# Side-chain changes in a minibinder against small nuclear ribonucleoprotein E

Target, eukaryotic small nuclear ribonucleoprotein E: MSSHKATGKKSMLPPINLIFKYLQQQSPVTIWLYEQTQSRIQGKIRGFDEFMNIVIDDAVEISTKDGSKEELGRILLKGDNITLISSLDV

Starting minibinder, 69 residues: PPPPPIPIPKSGYVIVLDPEGELYRRDPEALERFIERHKRMLRENGVSVDEPEVFFDEGGFVFLVFQVQ

In silico complex, binder last:
Amino acid sequence: MSSHKATGKKSMLPPINLIFKYLQQQSPVTIWLYEQTQSRIQGKIRGFDEFMNIVIDDAVEISTKDGSKEELGRILLKGDNITLISSLDV
Amino acid sequence: PPPPPIPIPKSGYVIVLDPEGELYRRDPEALERFIERHKRMLRENGVSVDEPEVFFDEGGFVFLVFQVQ
Repeated sequence: MSSHKATGKKSMLPPINLIFKYLQQQSPVTIWLYEQTQSRIQGKIRGFDEFMNIVIDDAVEISTKDGSKEELGRILLKGDNITLISSLDV
Repeated sequence: PPPPPIPIPKSGYVIVLDPEGELYRRDPEALERFIERHKRMLRENGVSVDEPEVFFDEGGFVFLVFQVQ
């Protein structure tokens, strides 16, 4: 009797590849920050480095409390302040 | 179930990252608590997820990649 299963992680999408895809496709993303749990940043990834410092274009800060929005333009987010990145599929 | 007030992703991925990956590499119980905390946080925000894939990069980050259900 032999095992048929290779390791199951070979087809998983590495996170750097996902982030690079969002950059290439100009996909809007939502970013959560470590010390700002009451707001989100939305925008488009313009560039990033190996420390996950990320330049966001057309950045908007959105309050989770009342939905108010503030346009920030182009900003740099430091990698150690970023908790979470998701695509905005709207 | 309560209606979502804002659009929720129907597919795609959520990427959690933390620069203290070495801590989680050395402490499986801490890693498990990190995963469970983010699963709960995502569900509280209306994002349906199951178990993530865990990645450790050579720069010291840990990443969790959740597939949206």

The site combines a strand edge with a neighbouring nonpolar surface. In the starting design, Ile15 and Leu17 of the binder's first strand form backbone hydrogen bonds with target Ile85 and Thr83, respectively. The binder's second and third strands cover target Pro14, Pro15, Phe51 and Met52, while its second helix meets target Trp32 and Arg40.

All structures here, and all gains, losses and neutral results, are computed rather than measured. Each mutant is built on and compared with the best design so far, called the reference.

## 1. Y13F and F55Y

The Y13F, F55Y mutant ranks about level with the starting design, which remains the reference. On the first strand, Phe13 keeps target Leu18 and adds Met12. On the second, Tyr55 keeps target Pro14 and Pro15 and adds Lys5. Both rings survive, which may explain why removing one hydroxyl and adding another matters little.

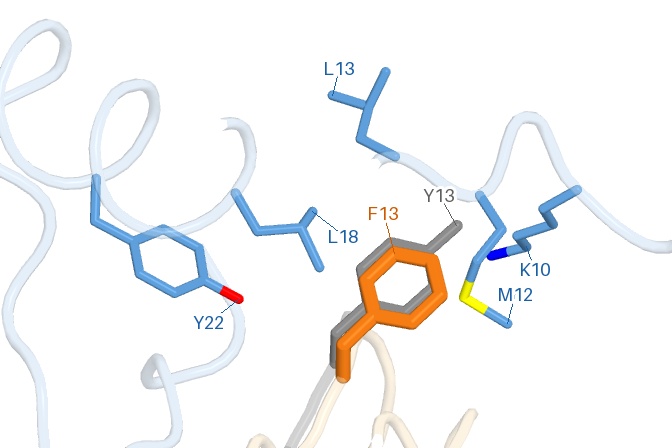
Y13F near target Met12, Leu18 and Tyr22, with the old side chain gray, the new one orange and target residues blue. Here and below, any dashes link polar atoms that lie close in one sampled model; only those that persist from model to model count as bonds in the text.

## 2. D57S

With D57S, the modelled interface improves, and the mutant becomes the reference. Neither aspartate nor serine at this second-strand position touches the target consistently. Binder Leu17 gains a contact with target Leu84, so removing the charge may act indirectly.

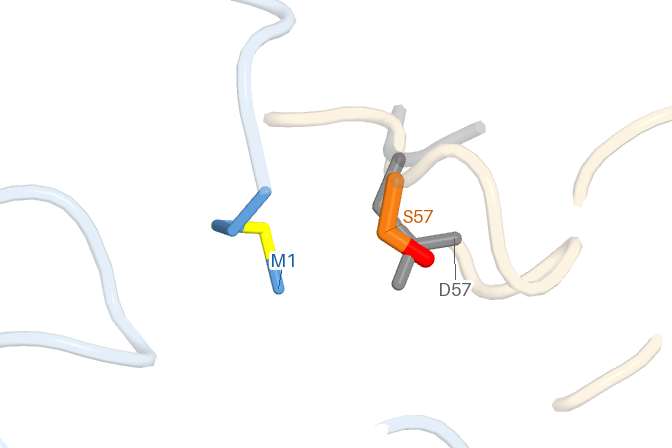
D57S with target Met1.

## 3. P7Q and K10L

Combining P7Q and K10L leaves predicted stability essentially unchanged, and neither is kept. These loop positions give up a contact with target Leu88 and a faint one with Asp89, respectively. Binder Ile6 also leaves the target, while binder Tyr13 gains a backbone hydrogen bond to target Ser86. The loop's contacts appear dispensable.

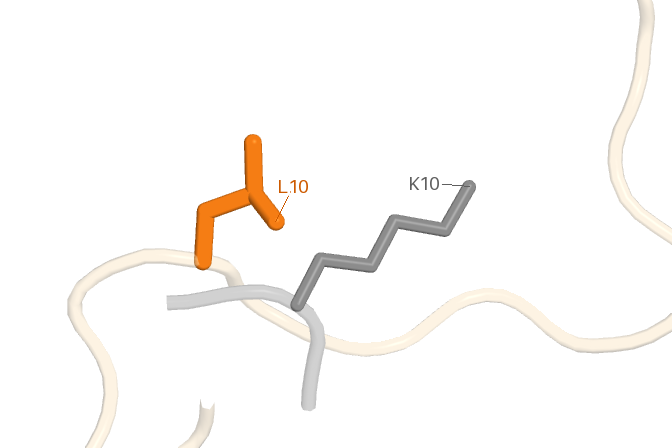
K10L, with the old binder overlaid on the new pose and no target residue near enough to draw.

## 4. F61I

F61I is predicted to destabilize the complex and is dropped. On the third strand, Phe61 lies against target Phe51, Met52 and Gly79, whereas isoleucine misses Gly79. Binder Leu17 also loses its packing against target Ile82 and Thr83. The shorter, branched side chain probably cannot span this patch.

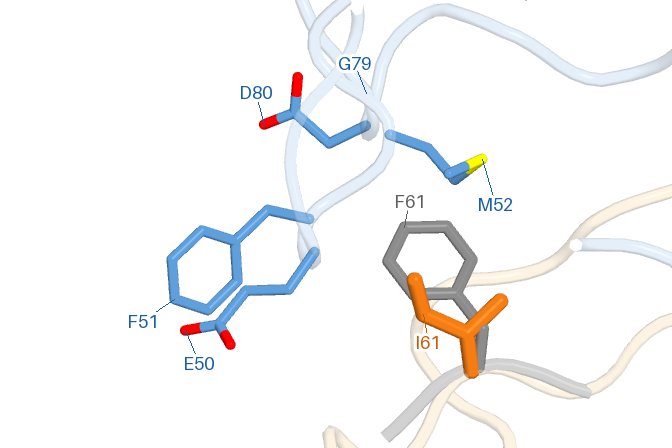
F61I beside target Phe51, Met52 and Gly79.

## 5. I8L and S11K

I8L with S11K ranks better, and both changes are carried forward. Loop position 8 has no persistent target contact before or after. First-strand Ser11 grazes target Ser87 and Asp89, and lysine only brushes Leu88. The binder shifts, and its Ile6 leaves target Arg40, Ile62 and Thr64. These contacts do not explain the gain, and neither change can be credited alone.

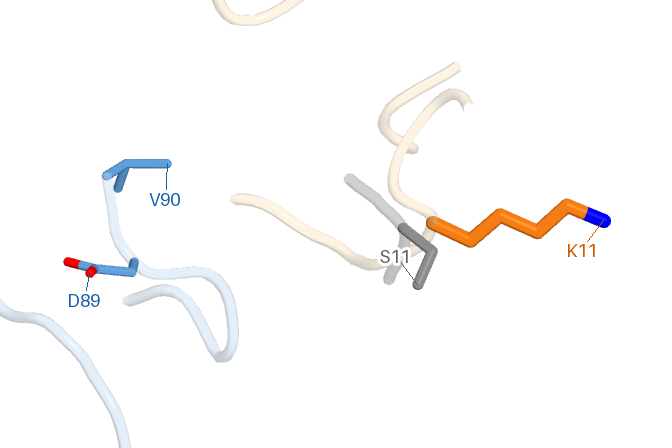
S11K near target Asp89 and Val90.

## 6. I15L and L17I

The modelled interface deteriorates under I15L and L17I, so the reference stands. Both first-strand backbone pairings persist as the binder moves. Position 15 keeps target Ile19 but trades Leu18 for Pro15 and Ile85. Position 17 keeps target Met52 and Ile85 but no longer rests against Ile82, Thr83 or Leu84. Since leucine and isoleucine are isomers, the likely cause is shape at one or both positions.

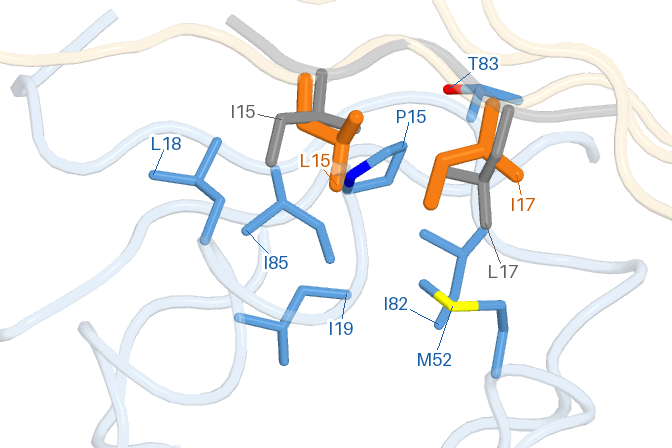
I15L and L17I among target Leu18, Ile19, Met52 and Ile85.

## 7. I15V

The I15V mutant is expected to be a much weaker binder and is discarded. Valine preserves the backbone hydrogen bond to target Ile85 but loses Leu18 and Ile19 on the target helix. Isoleucine's extra carbon seems to supply the reach that ties the binder's first strand to this nonpolar surface.

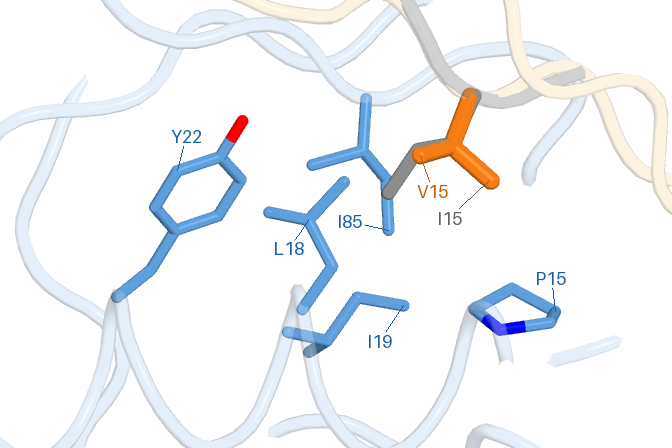
I15V facing target Leu18, Ile19 and Ile85.

## 8. F55V

F55V ranks far worse than the reference and is not kept. The second-strand phenylalanine covers target Pro14 and Pro15, while valine reaches only Pro15 and the binder repositions. Aromatic faces sit favorably against proline rings, an interaction that a small aliphatic group probably cannot replace.

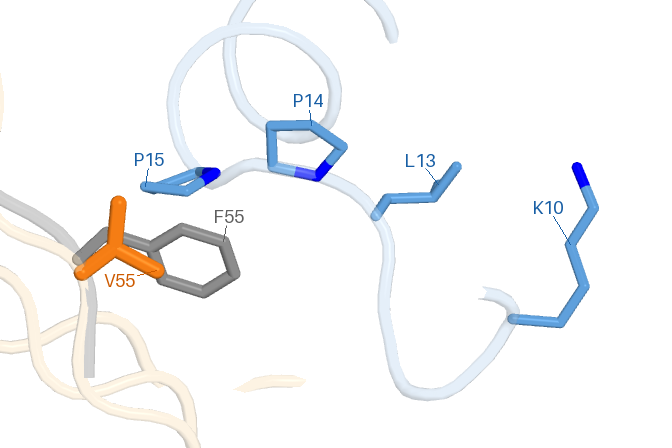
F55V beside target Pro14 and Pro15.

## 9. K11N and L17F

Together, K11N and L17F are predicted to destabilize the complex, and both are dropped. Position 11 exchanges a marginal contact with target Leu88 for one with Asp89. Phe17 reaches target Gly79 but loses Leu84 and Thr83, including the backbone hydrogen bond. In the shifted pose, binder Val16, Pro19 and Phe61 lose contacts, although the second helix gains some. The bulky ring may pry the paired strands apart, but its effect is not isolated.

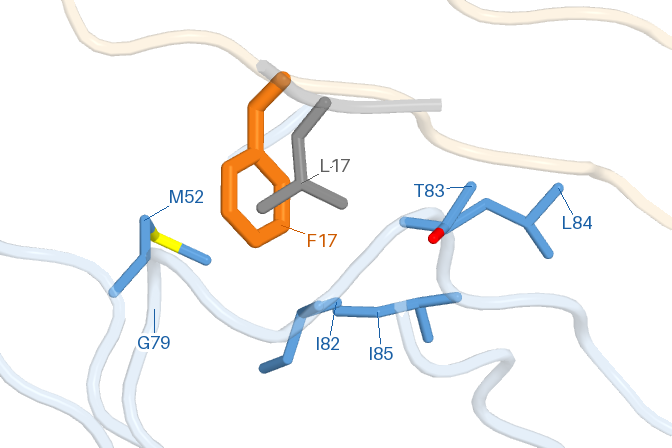
L17F among target Met52, Gly79, Ile82 and Thr83.

## 10. K10I and L17V

K10I plus L17V yields a weaker predicted binder, leaving the reference in place. Loop position 10 loses target Leu88. Val17 retains the backbone bond to target Thr83, but its side chain meets only Met52. The pose moves, and new contacts with target Ser3 and Met12 apparently fail to compensate. Valine probably underfills leucine's space, though K10I may contribute.

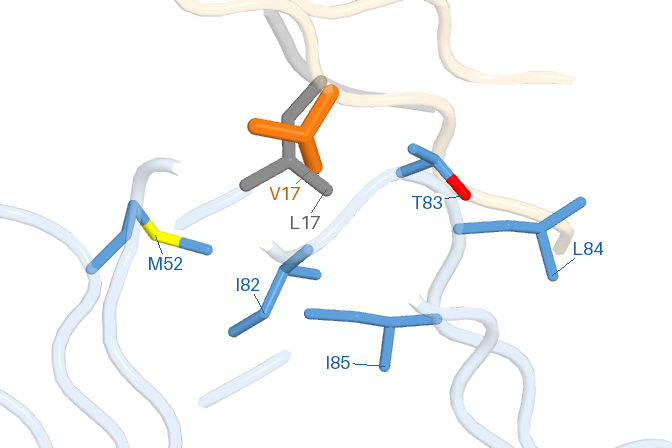
L17V with target Met52, Ile82 and Ile85.

## 11. L17N

After L17N, the modelled interface deteriorates sharply, and the change is rejected. Asparagine keeps the pairing with target Thr83 and hydrogen bonds to the backbone of Gly79 and Ile82, but all of leucine's packing disappears. The binder shifts, and its Phe61 leaves target Phe51 and Met52. New polar bonds seem a poor exchange for filling this hydrophobic pocket.

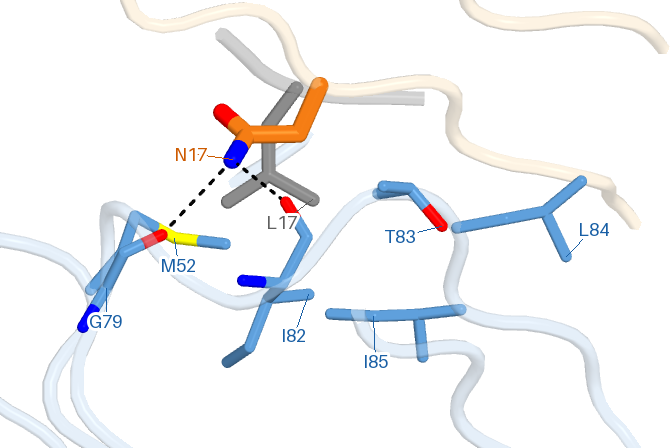
L17N near target Met52, Gly79, Ile82 and Thr83.

## 12. V16P and E53F

The V16P, E53F mutant ranks far worse and is set aside. In the reference, first-strand Val16 touches target Leu84, and second-strand Glu53 has no lasting target contact. The mutant cannot be placed reliably, so its contacts are unknown. Proline lacks an amide hydrogen and could distort the pairing strand, but a role for E53F cannot be excluded.

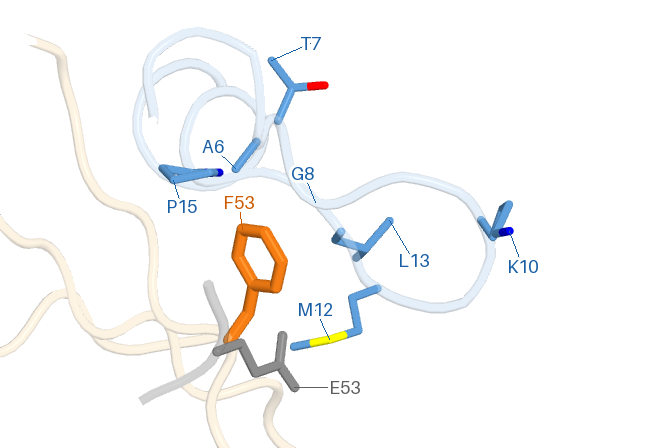
E53F with target Lys10, Met12 and Pro15.

## 13. Y13I and V65M

Y13I and V65M have little net effect on the modelled interface and are not retained. Position 13 keeps target Leu18, swaps Leu13 for Met12 and loses its backbone hydrogen bond to Ser86. On the third strand, Met65 keeps target Pro15 and adds Met12 and Leu18. The binder's N-terminal loop also gains contacts as the pose changes, so gains may offset losses.

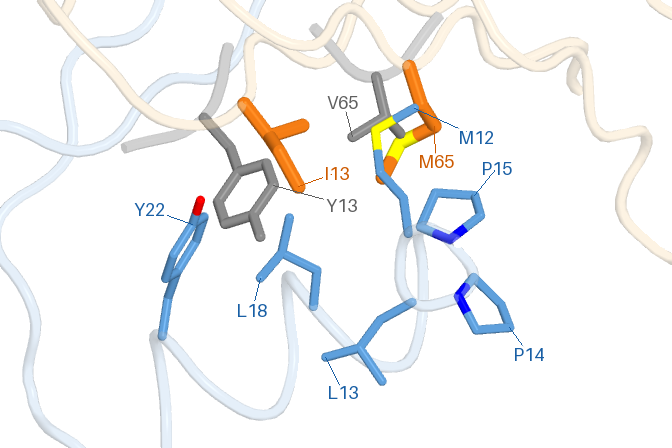
Y13I and V65M around target Met12, Pro15 and Leu18.

## 14. P3R and Q67P

P3R with Q67P is predicted to stabilize the complex, making this mutant the reference. Neither loop position 3 nor third-strand position 67 holds a steady target contact in either form. Binder Phe63 newly touches target Ile16, which suggests an indirect effect that cannot be assigned to either change.

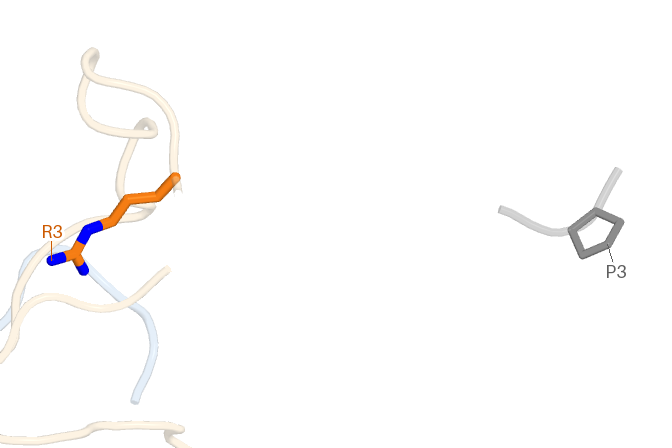
P3R, with the old binder superimposed on the new pose and no target residue within drawing range.

## 15. M41F and F61Y

A much weaker binder is expected from M41F and F61Y, and neither is adopted. On the second helix, Phe41 keeps target Trp32 and adds Leu84, but binder Asn45 loses both target Trp32 and its hydrogen bond to Arg40. Tyr61 keeps target Met52 and bonds to the backbone of Phe51, yet stops packing against Phe51 and Gly79. Added bulk at either position could be responsible.

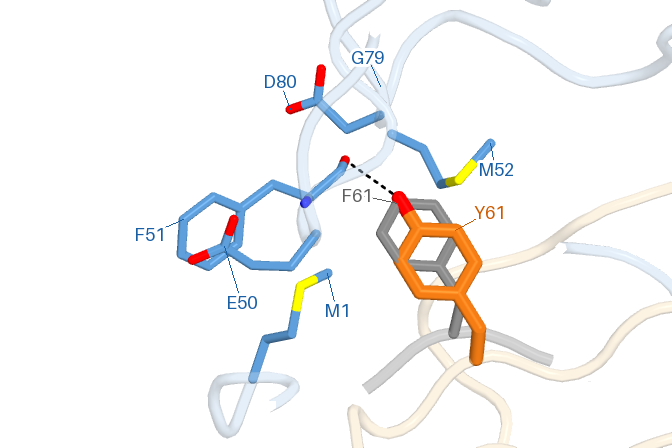
F61Y beside target Phe51, Met52 and Gly79.

## 16. F61R

F61R ranks about the same as the reference, which keeps its phenylalanine. Arginine still lies against target Met52, hydrogen bonds to the backbone of Phe51 and Gly79, and forms a salt bridge with Asp80. Its long stem and charged tip appear to span the same patch as the ring, using different chemistry.

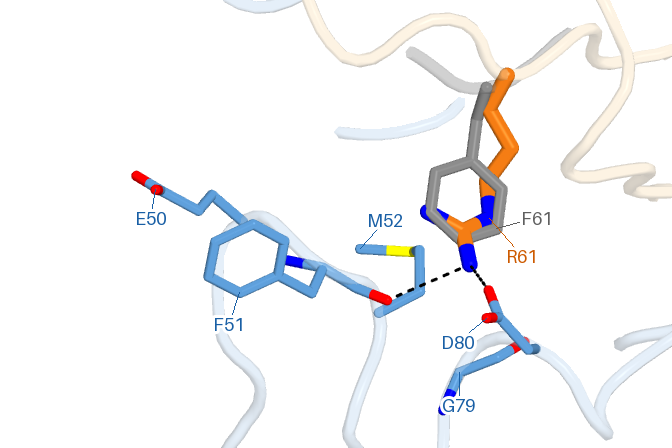
F61R with target Phe51, Met52, Gly79 and Asp80.

## 17. M41T

Predicted stability hardly moves with M41T, and the change is not carried forward. Threonine touches target Trp32 just as methionine does, suggesting that this helix position does not need a long side chain.

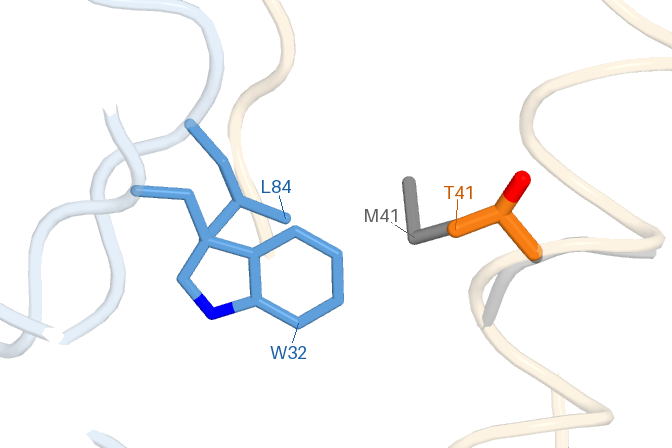
M41T near target Trp32 and Leu84.

## The resulting design and what the target favors

The best design overall is mutant 14: PPRPPIPLPKKGYVIVLDPEGELYRRDPEALERFIERHKRMLRENGVSVDEPEVFFSEGGFVFLVFPVQ

It carries P3R, I8L, S11K, D57S and Q67P, ranks far better than the start and has a confidently predicted interface. None of these changes lies in the contact core, so their benefit is presumably indirect.

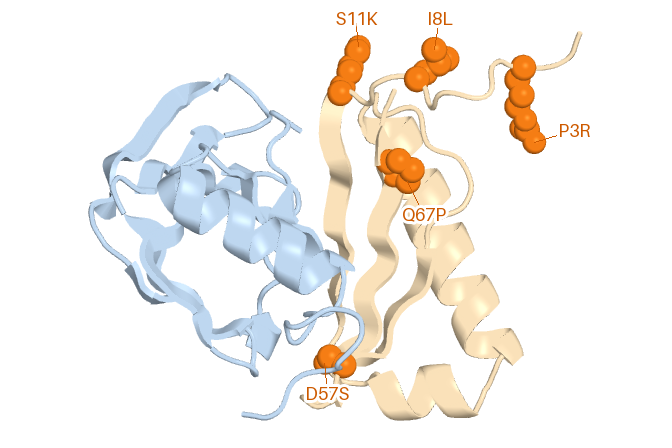
The final complex, with the target pale blue, the binder pale orange and side chains that differ from the start as orange spheres.

The predictions favor a binder strand paired with target Thr83 and Ile85 and bearing closely fitted aliphatic side chains. Isoleucine at binder position 15 reaches target Leu18 and Ile19, and leucine at 17 fills the space by target Met52, Ile82 and Ile85. Around this core, they favor an aromatic ring at binder position 55 over target Pro14 and Pro15, and phenylalanine or arginine at 61 spanning target Phe51, Met52 and Gly79. Binder positions 13, 41 and 65 appear more tolerant.

The predictions disfavor valine at binder position 15 or 55, isoleucine at 61 and polar asparagine at 17. Less certainly, because the evidence comes from paired changes, they also argue against reshaping Leu17, placing proline in the pairing strand, and combining Phe41 with Tyr61.